# Shaping a nanobody against a head decoration protein

A lone tyrosine is the only aromatic residue in the patch of surface examined here, a region built mostly of loops and rich in alanine and aspartate. It belongs to our target, a head decoration protein from Enterobacterales. All structures and binding effects below come from computation, and none is an experimental measurement.

Target sequence: MAFEYESKTPQDVLVYTDSPVFHKRTVILDLAADVTCGDVIDPTTGAAYVAADGDDCAVALQNQVAGDARSLVISDTQCVFNPAGLVVDTAAKDAAYAALIKQGNRIANANTTIAAI

Starting nanobody: EVQLVESGGGVVQPGGSLRLSCAASGFTFSRYDMYWYRQAAGIERELIASIKINGKTYYVDSVKGRFTISRDNSENTMYLQMNSLRAEDTGLYYCARSPPGYSSRYDSYFYWGQGTLVTVSS

Predicted complex (target, then binder):
Amino acid sequence: MAFEYESKTPQDVLVYTDSPVFHKRTVILDLAADVTCGDVIDPTTGAAYVAADGDDCAVALQNQVAGDARSLVISDTQCVFNPAGLVVDTAAKDAAYAALIKQGNRIANANTTIAAI
Amino acid sequence: EVQLVESGGGVVQPGGSLRLSCAASGFTFSRYDMYWYRQAAGIERELIASIKINGKTYYVDSVKGRFTISRDNSENTMYLQMNSLRAEDTGLYYCARSPPGYSSRYDSYFYWGQGTLVTVSS
């Protein structure tokens, strides 16, 4: 399917980083579903991000299969994200962007009017 | 088939308490985050509380300190203990299960119950 983003890499998600050292971190999670690079998730559970998660928001920077004790590389701070590479439910998108920006990240070419800022 | 069945709603006076239950079936309950939403007449459905698979909880400010969400994975049941109820807590209360992920092979929408009515009136 030409309109699906499967097997993505960090180059599909990150425009660049402001910090080569602090832009990502690794967490160990019990994943209920597969995670694809670009997925916007709750970093404490690995689940798809929803607005109820508030500031618990991160972007997966690798693919990982479901299962217990999975290592997952996620965004931390000083990333510049390509919005076309991000996967998030439309209903949660504004909350996710606000949370990512609050962490010191930026969204390239995103609408700069965000109610949470 | 995923099923979520809410119960425990009723009529209660202001300051009273109710305990809602959400019985889940058709999926591995312990592997999903669970949510309580409510809907007052003429208002969009709003999130009120959530509980993650790791036990982490979240509450909106309007219910924080009054409501307690919990889950019993052995009984496939989520609960909402509602204390110090106010007239503005009146509404239809829904439980919801998180989407399974962003996979193109699966529906990414929440699954919803039919709701249980809570009425707080003197």
């Amino acid at each position: 399917m030409a309109f699906e983003y499967e097997s993505k890499t960090p180059q599909d998600v990150l425009v660049y980083t402001d910090s080569p050292v602090f832009h990502k971190r690794t967490v160990i999670l019990d994943l209920a579903a597969d995670v694809t690079c670009g997925d916007v998730i709750d970093p404490t559970t690995g689940a798809a991000y929803v607005a109820a998660d508030g500031d618990d928001c991160a972007v997966a920077l690798q693919n990982q299969v479901a299962g217990d004790a999975r290592s997952l590389v996620i965004s931390d701070t000083q990333c510049v994200f390509n919005p076309a590479g991000l996967v998030v439910d439309t209903a949660a998108k504004d909350a996710a962007y606000a949370a990512l920006i609050k962490q010191g990240n930026r969204i390239a070419n995103a609408n700069t009017t965000i109610a949470a800022i | 088939e995923v099923q979520l069945v809410e119960s425990g709603g009723g009529v209660v006076q202001p300051g009273g308490s109710l305990r809602l239950s959400c019985a889940a079936s058709g999926f591995t309950f312990s592997r999903y985050d669970m949510y309580w939403y409510r809907q007052a007449a003429g208002i969009e459905r709003e999130l009120i509380a959530s509980i993650k698979i790791n036990g982490k909880t979240y509450y909106v400010d309007s219910v924080k300190g009054r409501f307690t969400i919990s889950r019993d994975n052995s009984e496939n049941t989520m609960y909402l203990q509602m204390n110090s109820l106010r007239a503005e807590d009146t509404g239809l209360y829904y439980c919801a299960r998180s989407p399974p992920g962003y996979s193109s092979r699966y529906d990414s929408y929440f699954y919803w119950g039919q709701g249980t009515l809570v009425t707080v009136s003197s």

Residues are numbered sequentially along each chain, without an antibody numbering scheme, and belong to the nanobody unless marked as the target's. Each variant is made from the running best and compared with it. At first that is the starting design, whose position on the target is too uncertain to say what its residues touch.

## The three binding loops

K52N + Y102W removes a positive charge from CDR2 and enlarges an aromatic ring in CDR3. Is this variant predicted to be a stronger binder than the running best, or a weaker one?

Result: A weaker one. It has no reliable placement on the target, so contacts cannot explain the loss.

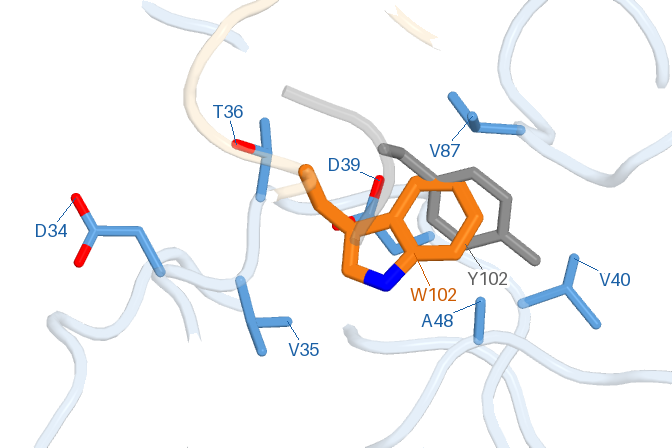
Y102W is shown with the old side chain in gray, the new one in orange, and target residues including D39, V40 and V87 in blue. These views use one predicted model apiece and draw its polar contacts as dashes; the discussion ignores those that don't recur across predictions.

N54F + Y102I puts hydrophobic side chains in place of a CDR2 amide and the CDR3 tyrosine. Does it strengthen or weaken the modelled complex?

Result: It weakens it. The binding geometry stays unresolved, and so does the cause.

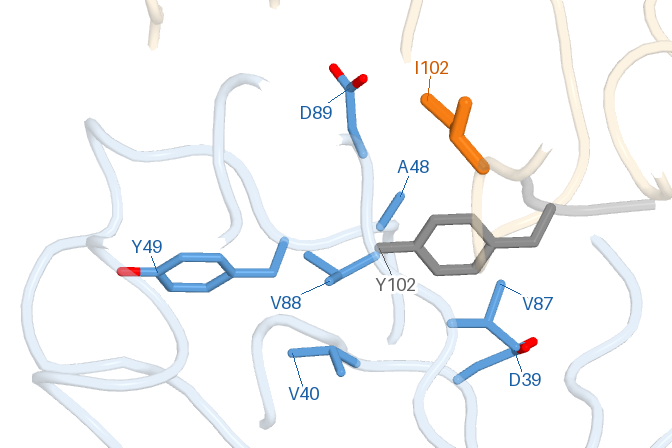
Y102I is shown with target residues including V40, Y49 and V87.

K52Q + K56H replaces two CDR2 lysines with largely neutral residues. Does the variant gain or lose predicted affinity?

Result: It loses affinity. Giving up positive charge may be costly against an aspartate-rich surface, though there is no dependable structure to confirm this.

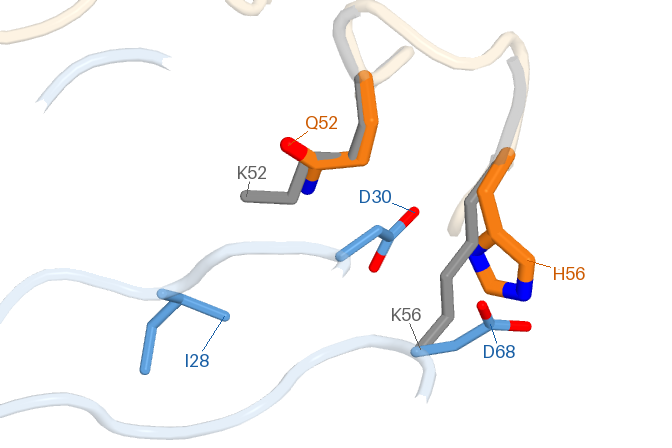
K52Q and K56H appear with target I28, D30 and D68, with the old binder laid onto the new pose.

Y35F + F110Y takes a hydroxyl from CDR1 and adds one to CDR3. Would that be a step backward?

Result: Yes, predicted binding worsens. With the docking uncertain, neither hydroxyl can be singled out.

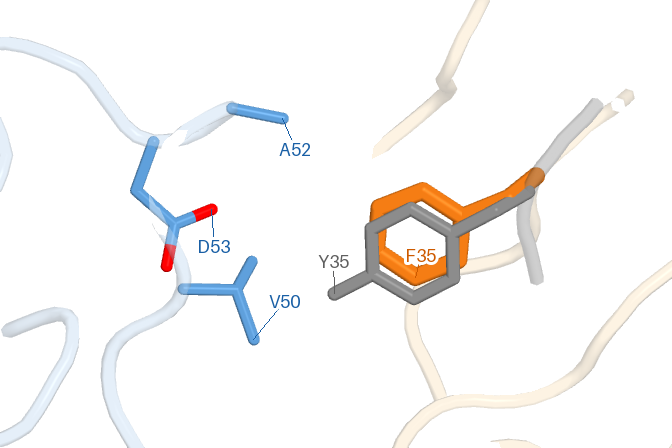
Y35F is shown with target V50, A52 and D53.

R31Y + Y58S trades a CDR1 arginine for tyrosine and shrinks a CDR2 tyrosine to serine. Should we expect a stronger binder or a weaker one?

Result: A weaker one is predicted. The model again cannot place the nanobody firmly, leaving the reason open.

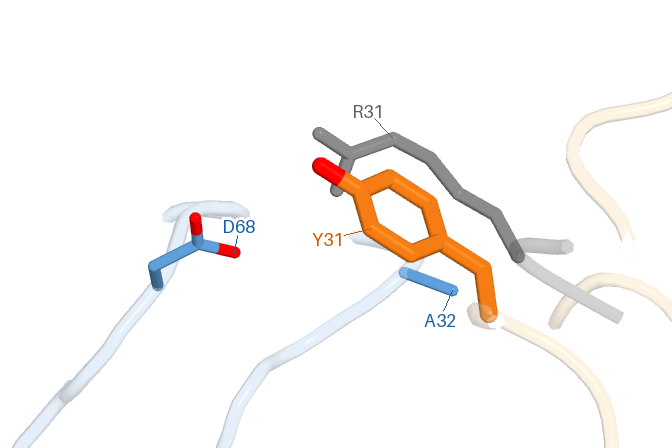
R31Y is shown with target A32 and D68.

Y35V + N54T introduces small, branched side chains into CDR1 and CDR2. Does this strengthen or weaken the complex?

Result: Neither; computed binding is about the same, and the starting design remains the running best. This variant can be placed on the target, with T54 grazing target T44 and T45 and V35 making no lasting contact. Such sparse contact may be why nothing is gained.

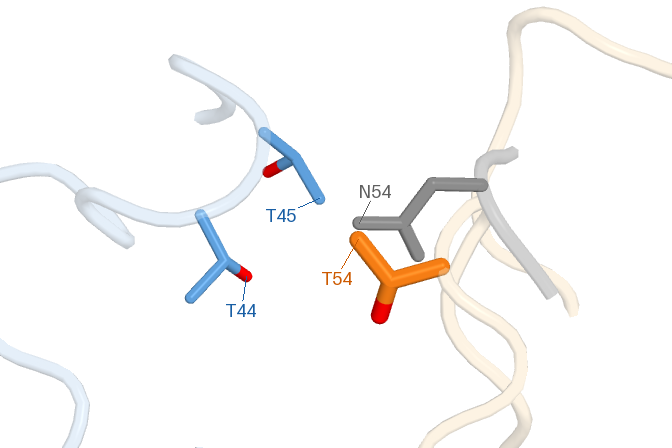
N54T is shown with target T44 and T45.

Y102R + S104Y gives CDR3 a positive charge and a tyrosine at a new position. Is affinity gained or lost?

Result: Predicted affinity is lost. No trustworthy arrangement emerges to show why.

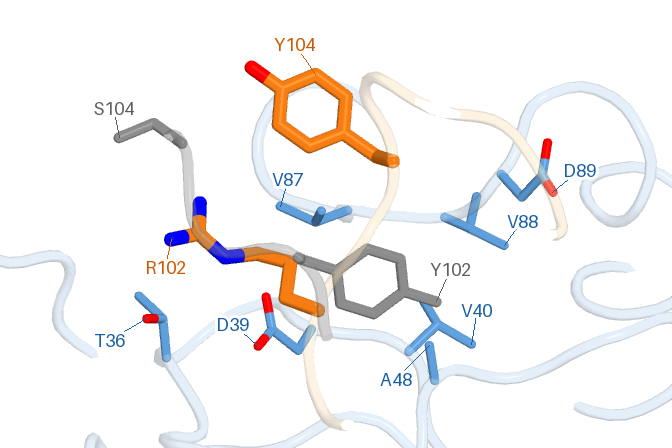
Y102R and S104Y appear with target residues including D39, V87 and D89.

R31G + Y102L strips away a CDR1 side chain and turns the CDR3 tyrosine into an aliphatic residue. Would this set the binder back?

Result: Yes, modelled binding worsens. Glycine can loosen a loop and leucine's side chain cannot hydrogen bond, but without a settled pose these are only possibilities.

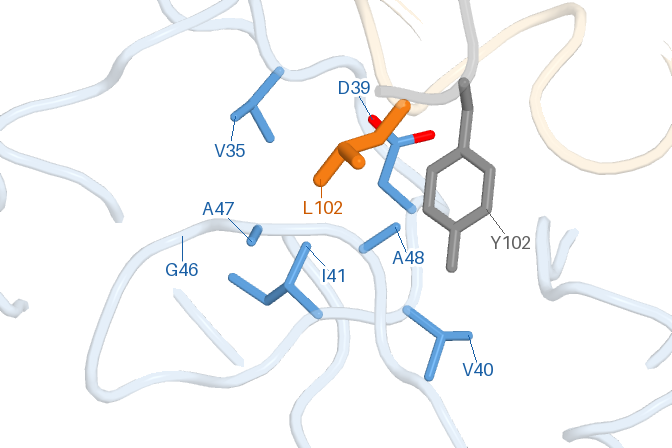
Y102L is shown with target residues including V40, I41 and A48.

K52T + Y102K removes a lysine from CDR2 and puts one in CDR3. Which describes this variant better, stronger or weaker?

Result: Weaker, by prediction. Its contacts are uncertain, but preserving net charge appears insufficient to preserve binding.

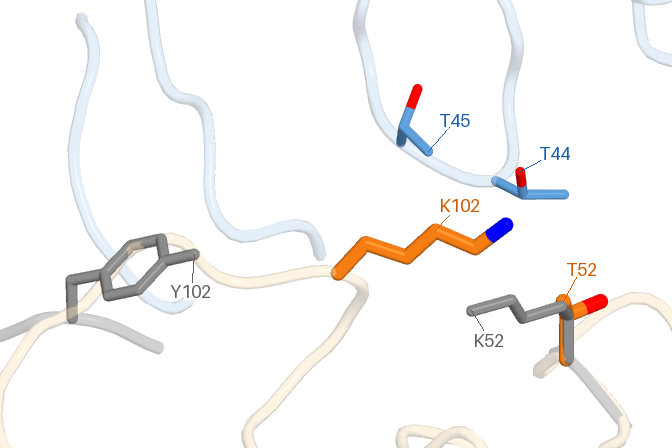
Y102K and K52T appear with target T44 and T45, with the old binder superimposed on the new pose.

K52V + Y102D removes the same lysine and adds an acid to CDR3. Does the complex grow stronger or weaker?

Result: The predicted complex weakens. A more negative nanobody may suit this acidic target poorly, although the geometry is too doubtful to identify any particular repulsion.

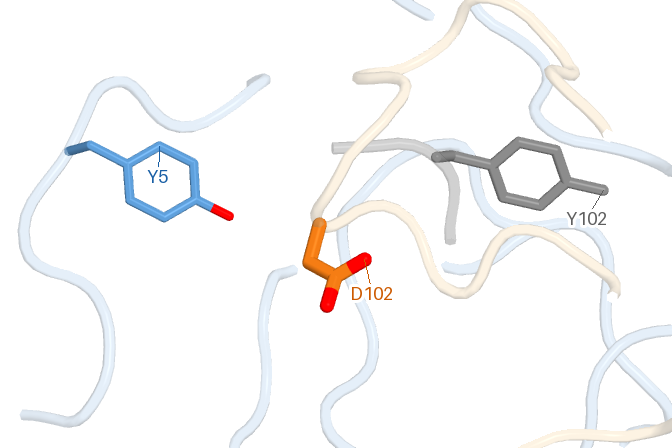
Y102D appears with target Y5, with the old binder laid onto the new pose.

## CDR1 and its neighbours

D33N + N54Y neutralizes a CDR1 aspartate and puts a tyrosine in CDR2, still on the starting design. Does the variant gain or lose affinity?

Result: It gains predicted affinity and becomes the running best, so both substitutions carry forward. N33 hydrogen bonds to target D42, while Y54 only brushes target T44.

An aspartate at position 33 would probably repel target D42, whereas asparagine has nearly the same shape and can donate a hydrogen bond. That is an appealing explanation, but the substitutions arrive together and Y54 may contribute too.

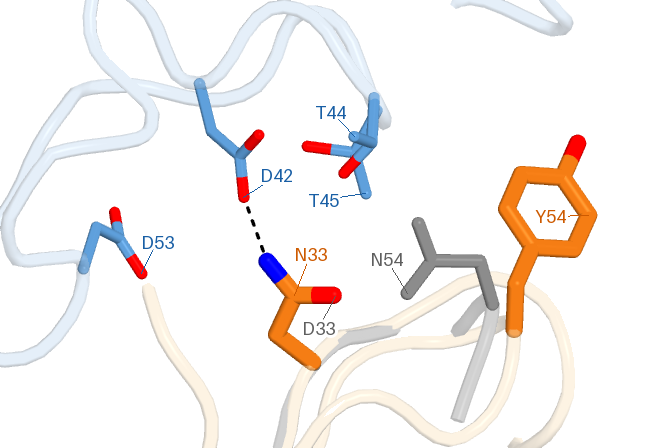
D33N and N54Y appear with target D42, T44, T45 and D53, with the old binder overlaid on the new pose.

R31Y + F110W changes two contacts in this complex. R31 rests against target D30 and forms a salt bridge with target D68, while F110 in CDR3 lies on target V50. Would replacing them be a step backward?

Result: No, it is a large step forward in predicted binding, and this variant becomes the running best. Y31 lies along target D30, L31 and A32 and hydrogen bonds to target D68. W110 keeps the contact with target V50.

Elsewhere, Y32 now meets target A32, S98 meets target V50, and R105 forms a salt bridge with target D34, although K52 loses a hydrogen bond to the backbone of target D53. Broad rings plausibly cover these short target side chains well and help neighbouring residues settle. The credit belongs to the pair, and context matters: R31Y was also part of a weaker variant, with Y58S on the starting design.

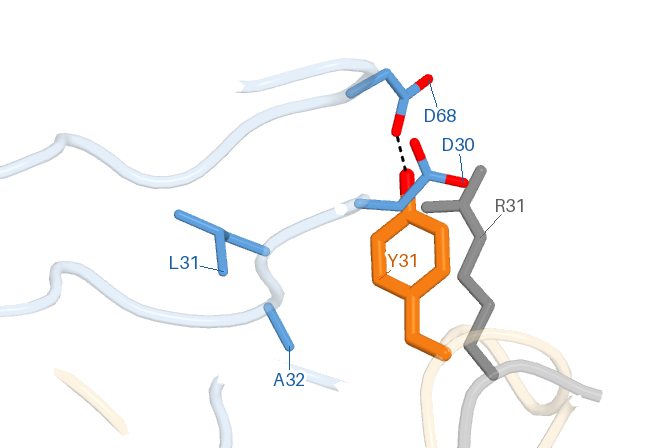
R31Y is shown with target D30, L31, A32 and D68.

## The middle of CDR3

I53L + Y102N alters CDR2 and CDR3. I53 sits against target T44 and T45. Y102 nestles among target D39, V40, A48, V87 and V88, and hydrogen bonds to the backbone of target V40, Y49 and V87. Is the variant a stronger binder or a weaker one?

Result: A far weaker one, the model predicts. N102 hydrogen bonds to target D39 and still touches target A48 and V87, but the backbone bonds are gone. L53 retains only target T45, and Y106 loses its hold on target A33 and D34.

Asparagine is probably too short to fill the tyrosine's space, which may unsettle the rest of the loop. I53L could share the blame.

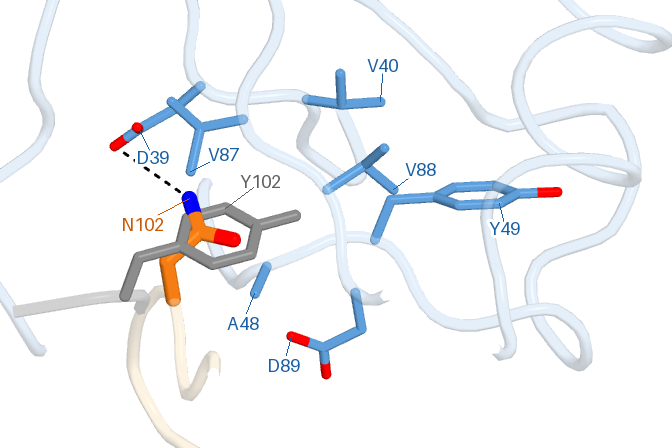
Y102N is shown with target residues including D39, V40, Y49 and V87.

P99V + P100V replaces consecutive CDR3 prolines. P99 skims target A47, A48 and V50, and P100 presses against target A32 and A33. Do valines strengthen or weaken the complex?

Result: They greatly weaken the predicted complex, and the nanobody can no longer be placed reliably. Proline restricts the backbone, so one or both prolines may hold CDR3 in a shape that fits the target.

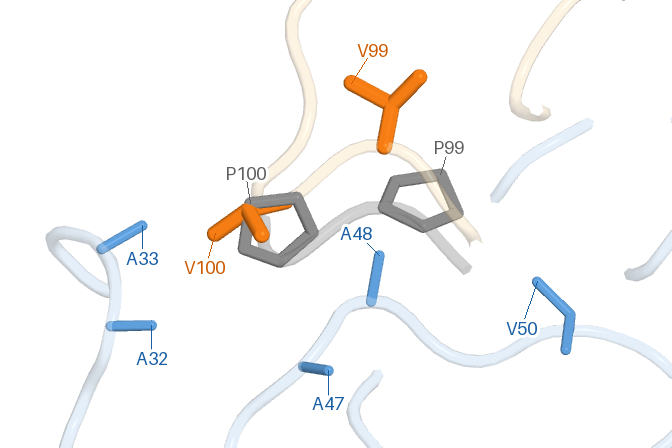
P99V and P100V appear with target A32, A33, A47, A48 and V50.

## Contacts with target D68, T44 and V50

Y31R + Y54N restores two starting residues. In the running best, Y31 covers target D30 through A32 and bonds to target D68, while Y54 leans on target T44. Is affinity gained or lost?

Result: Computed affinity is lost. R31 makes a salt bridge with target D68 but lacks the ring's packing, N54 hydrogen bonds to target T44, and K52 picks up packing against target D42 and D53. These contacts seem not to repay the lost aromatic surface, though the cost cannot be divided between the two positions.

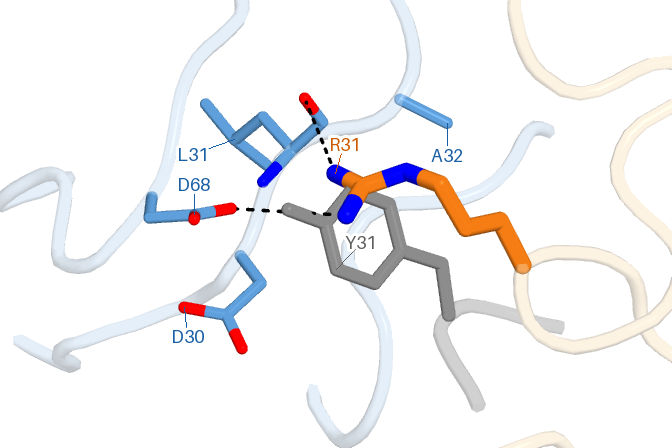
Y31R is shown with target D30, L31, A32 and D68.

Y31R + W110E removes that same tyrosine from target D30 through A32 and D68, and swaps the tryptophan on target V50 for an acid. Would this be a step backward?

Result: Yes, predicted binding worsens sharply. R31 touches target D30 and forms salt bridges with target D30 and D68, but E110 finds no stable partner. P99 gains contact with target V50, while Y32, S98 and P100 lose theirs with target A32, V50 and A33, respectively.

The loss is larger than when Y31R is paired with Y54N, which suggests that glutamate is a poor match for a hydrophobic valine on an acidic surface.

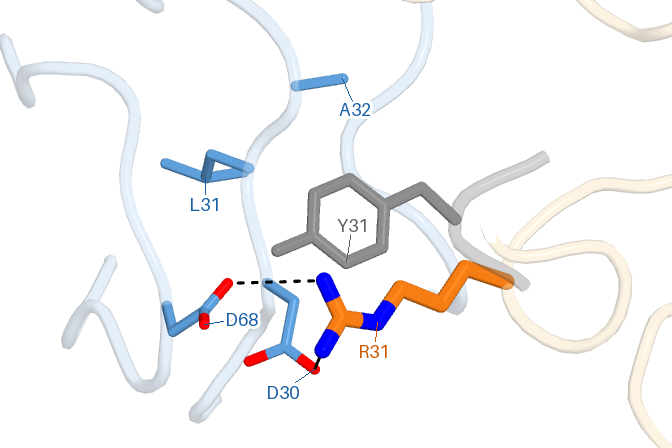
Y31R in this variant appears with target D30, L31, A32 and D68.

## What this target wants from a binder

The best design overall carries R31Y + D33N + N54Y + F110W. It is predicted to bind far better than the start, with moderate confidence in the modelled interface.

Final nanobody: EVQLVESGGGVVQPGGSLRLSCAASGFTFSYYNMYWYRQAAGIERELIASIKIYGKTYYVDSVKGRFTISRDNSENTMYLQMNSLRAEDTGLYYCARSPPGYSSRYDSYWYWGQGTLVTVSS

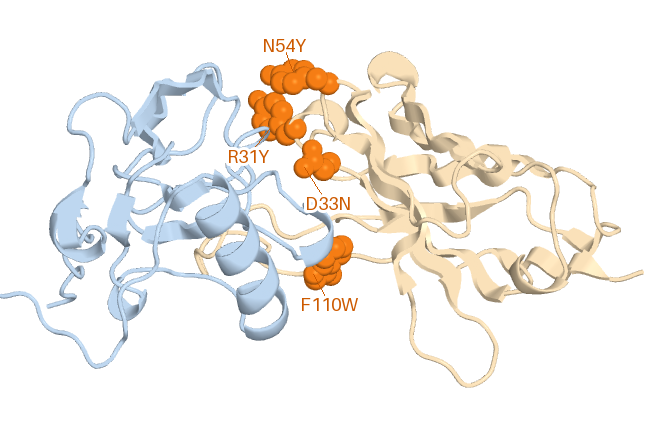
The whole final complex is shown with the target in pale blue, the binder in pale orange, and side chains that differ from the start as orange spheres.

The predictions favor aromatic side chains spread over the target's small residues: tyrosine at 31 along target D30 through A32, tryptophan at 110 on target V50, and tyrosine at 54 on target T44. In CDR3 they favor keeping P99 and P100, probably for shape, and Y102, which combines packing with hydrogen bonds to the target backbone. Every variant that replaces Y102 fares worse, though each also carries another substitution.

Facing the target's acids, the predictions favor hydrogen bond donors and positive charges. N33 meets target D42, Y35 meets target D53, and R105 and Y106 meet target D34. K52 pairs with target D42, D53 and D56, and the nanobody's K56 also reaches target D56.

They argue against acids at 33, 102 or 110, against removing the CDR2 lysines, and against trading a well-seated ring for a salt bridge. Because all substitutions come in pairs, these preferences are firmer for the combinations than for any single position.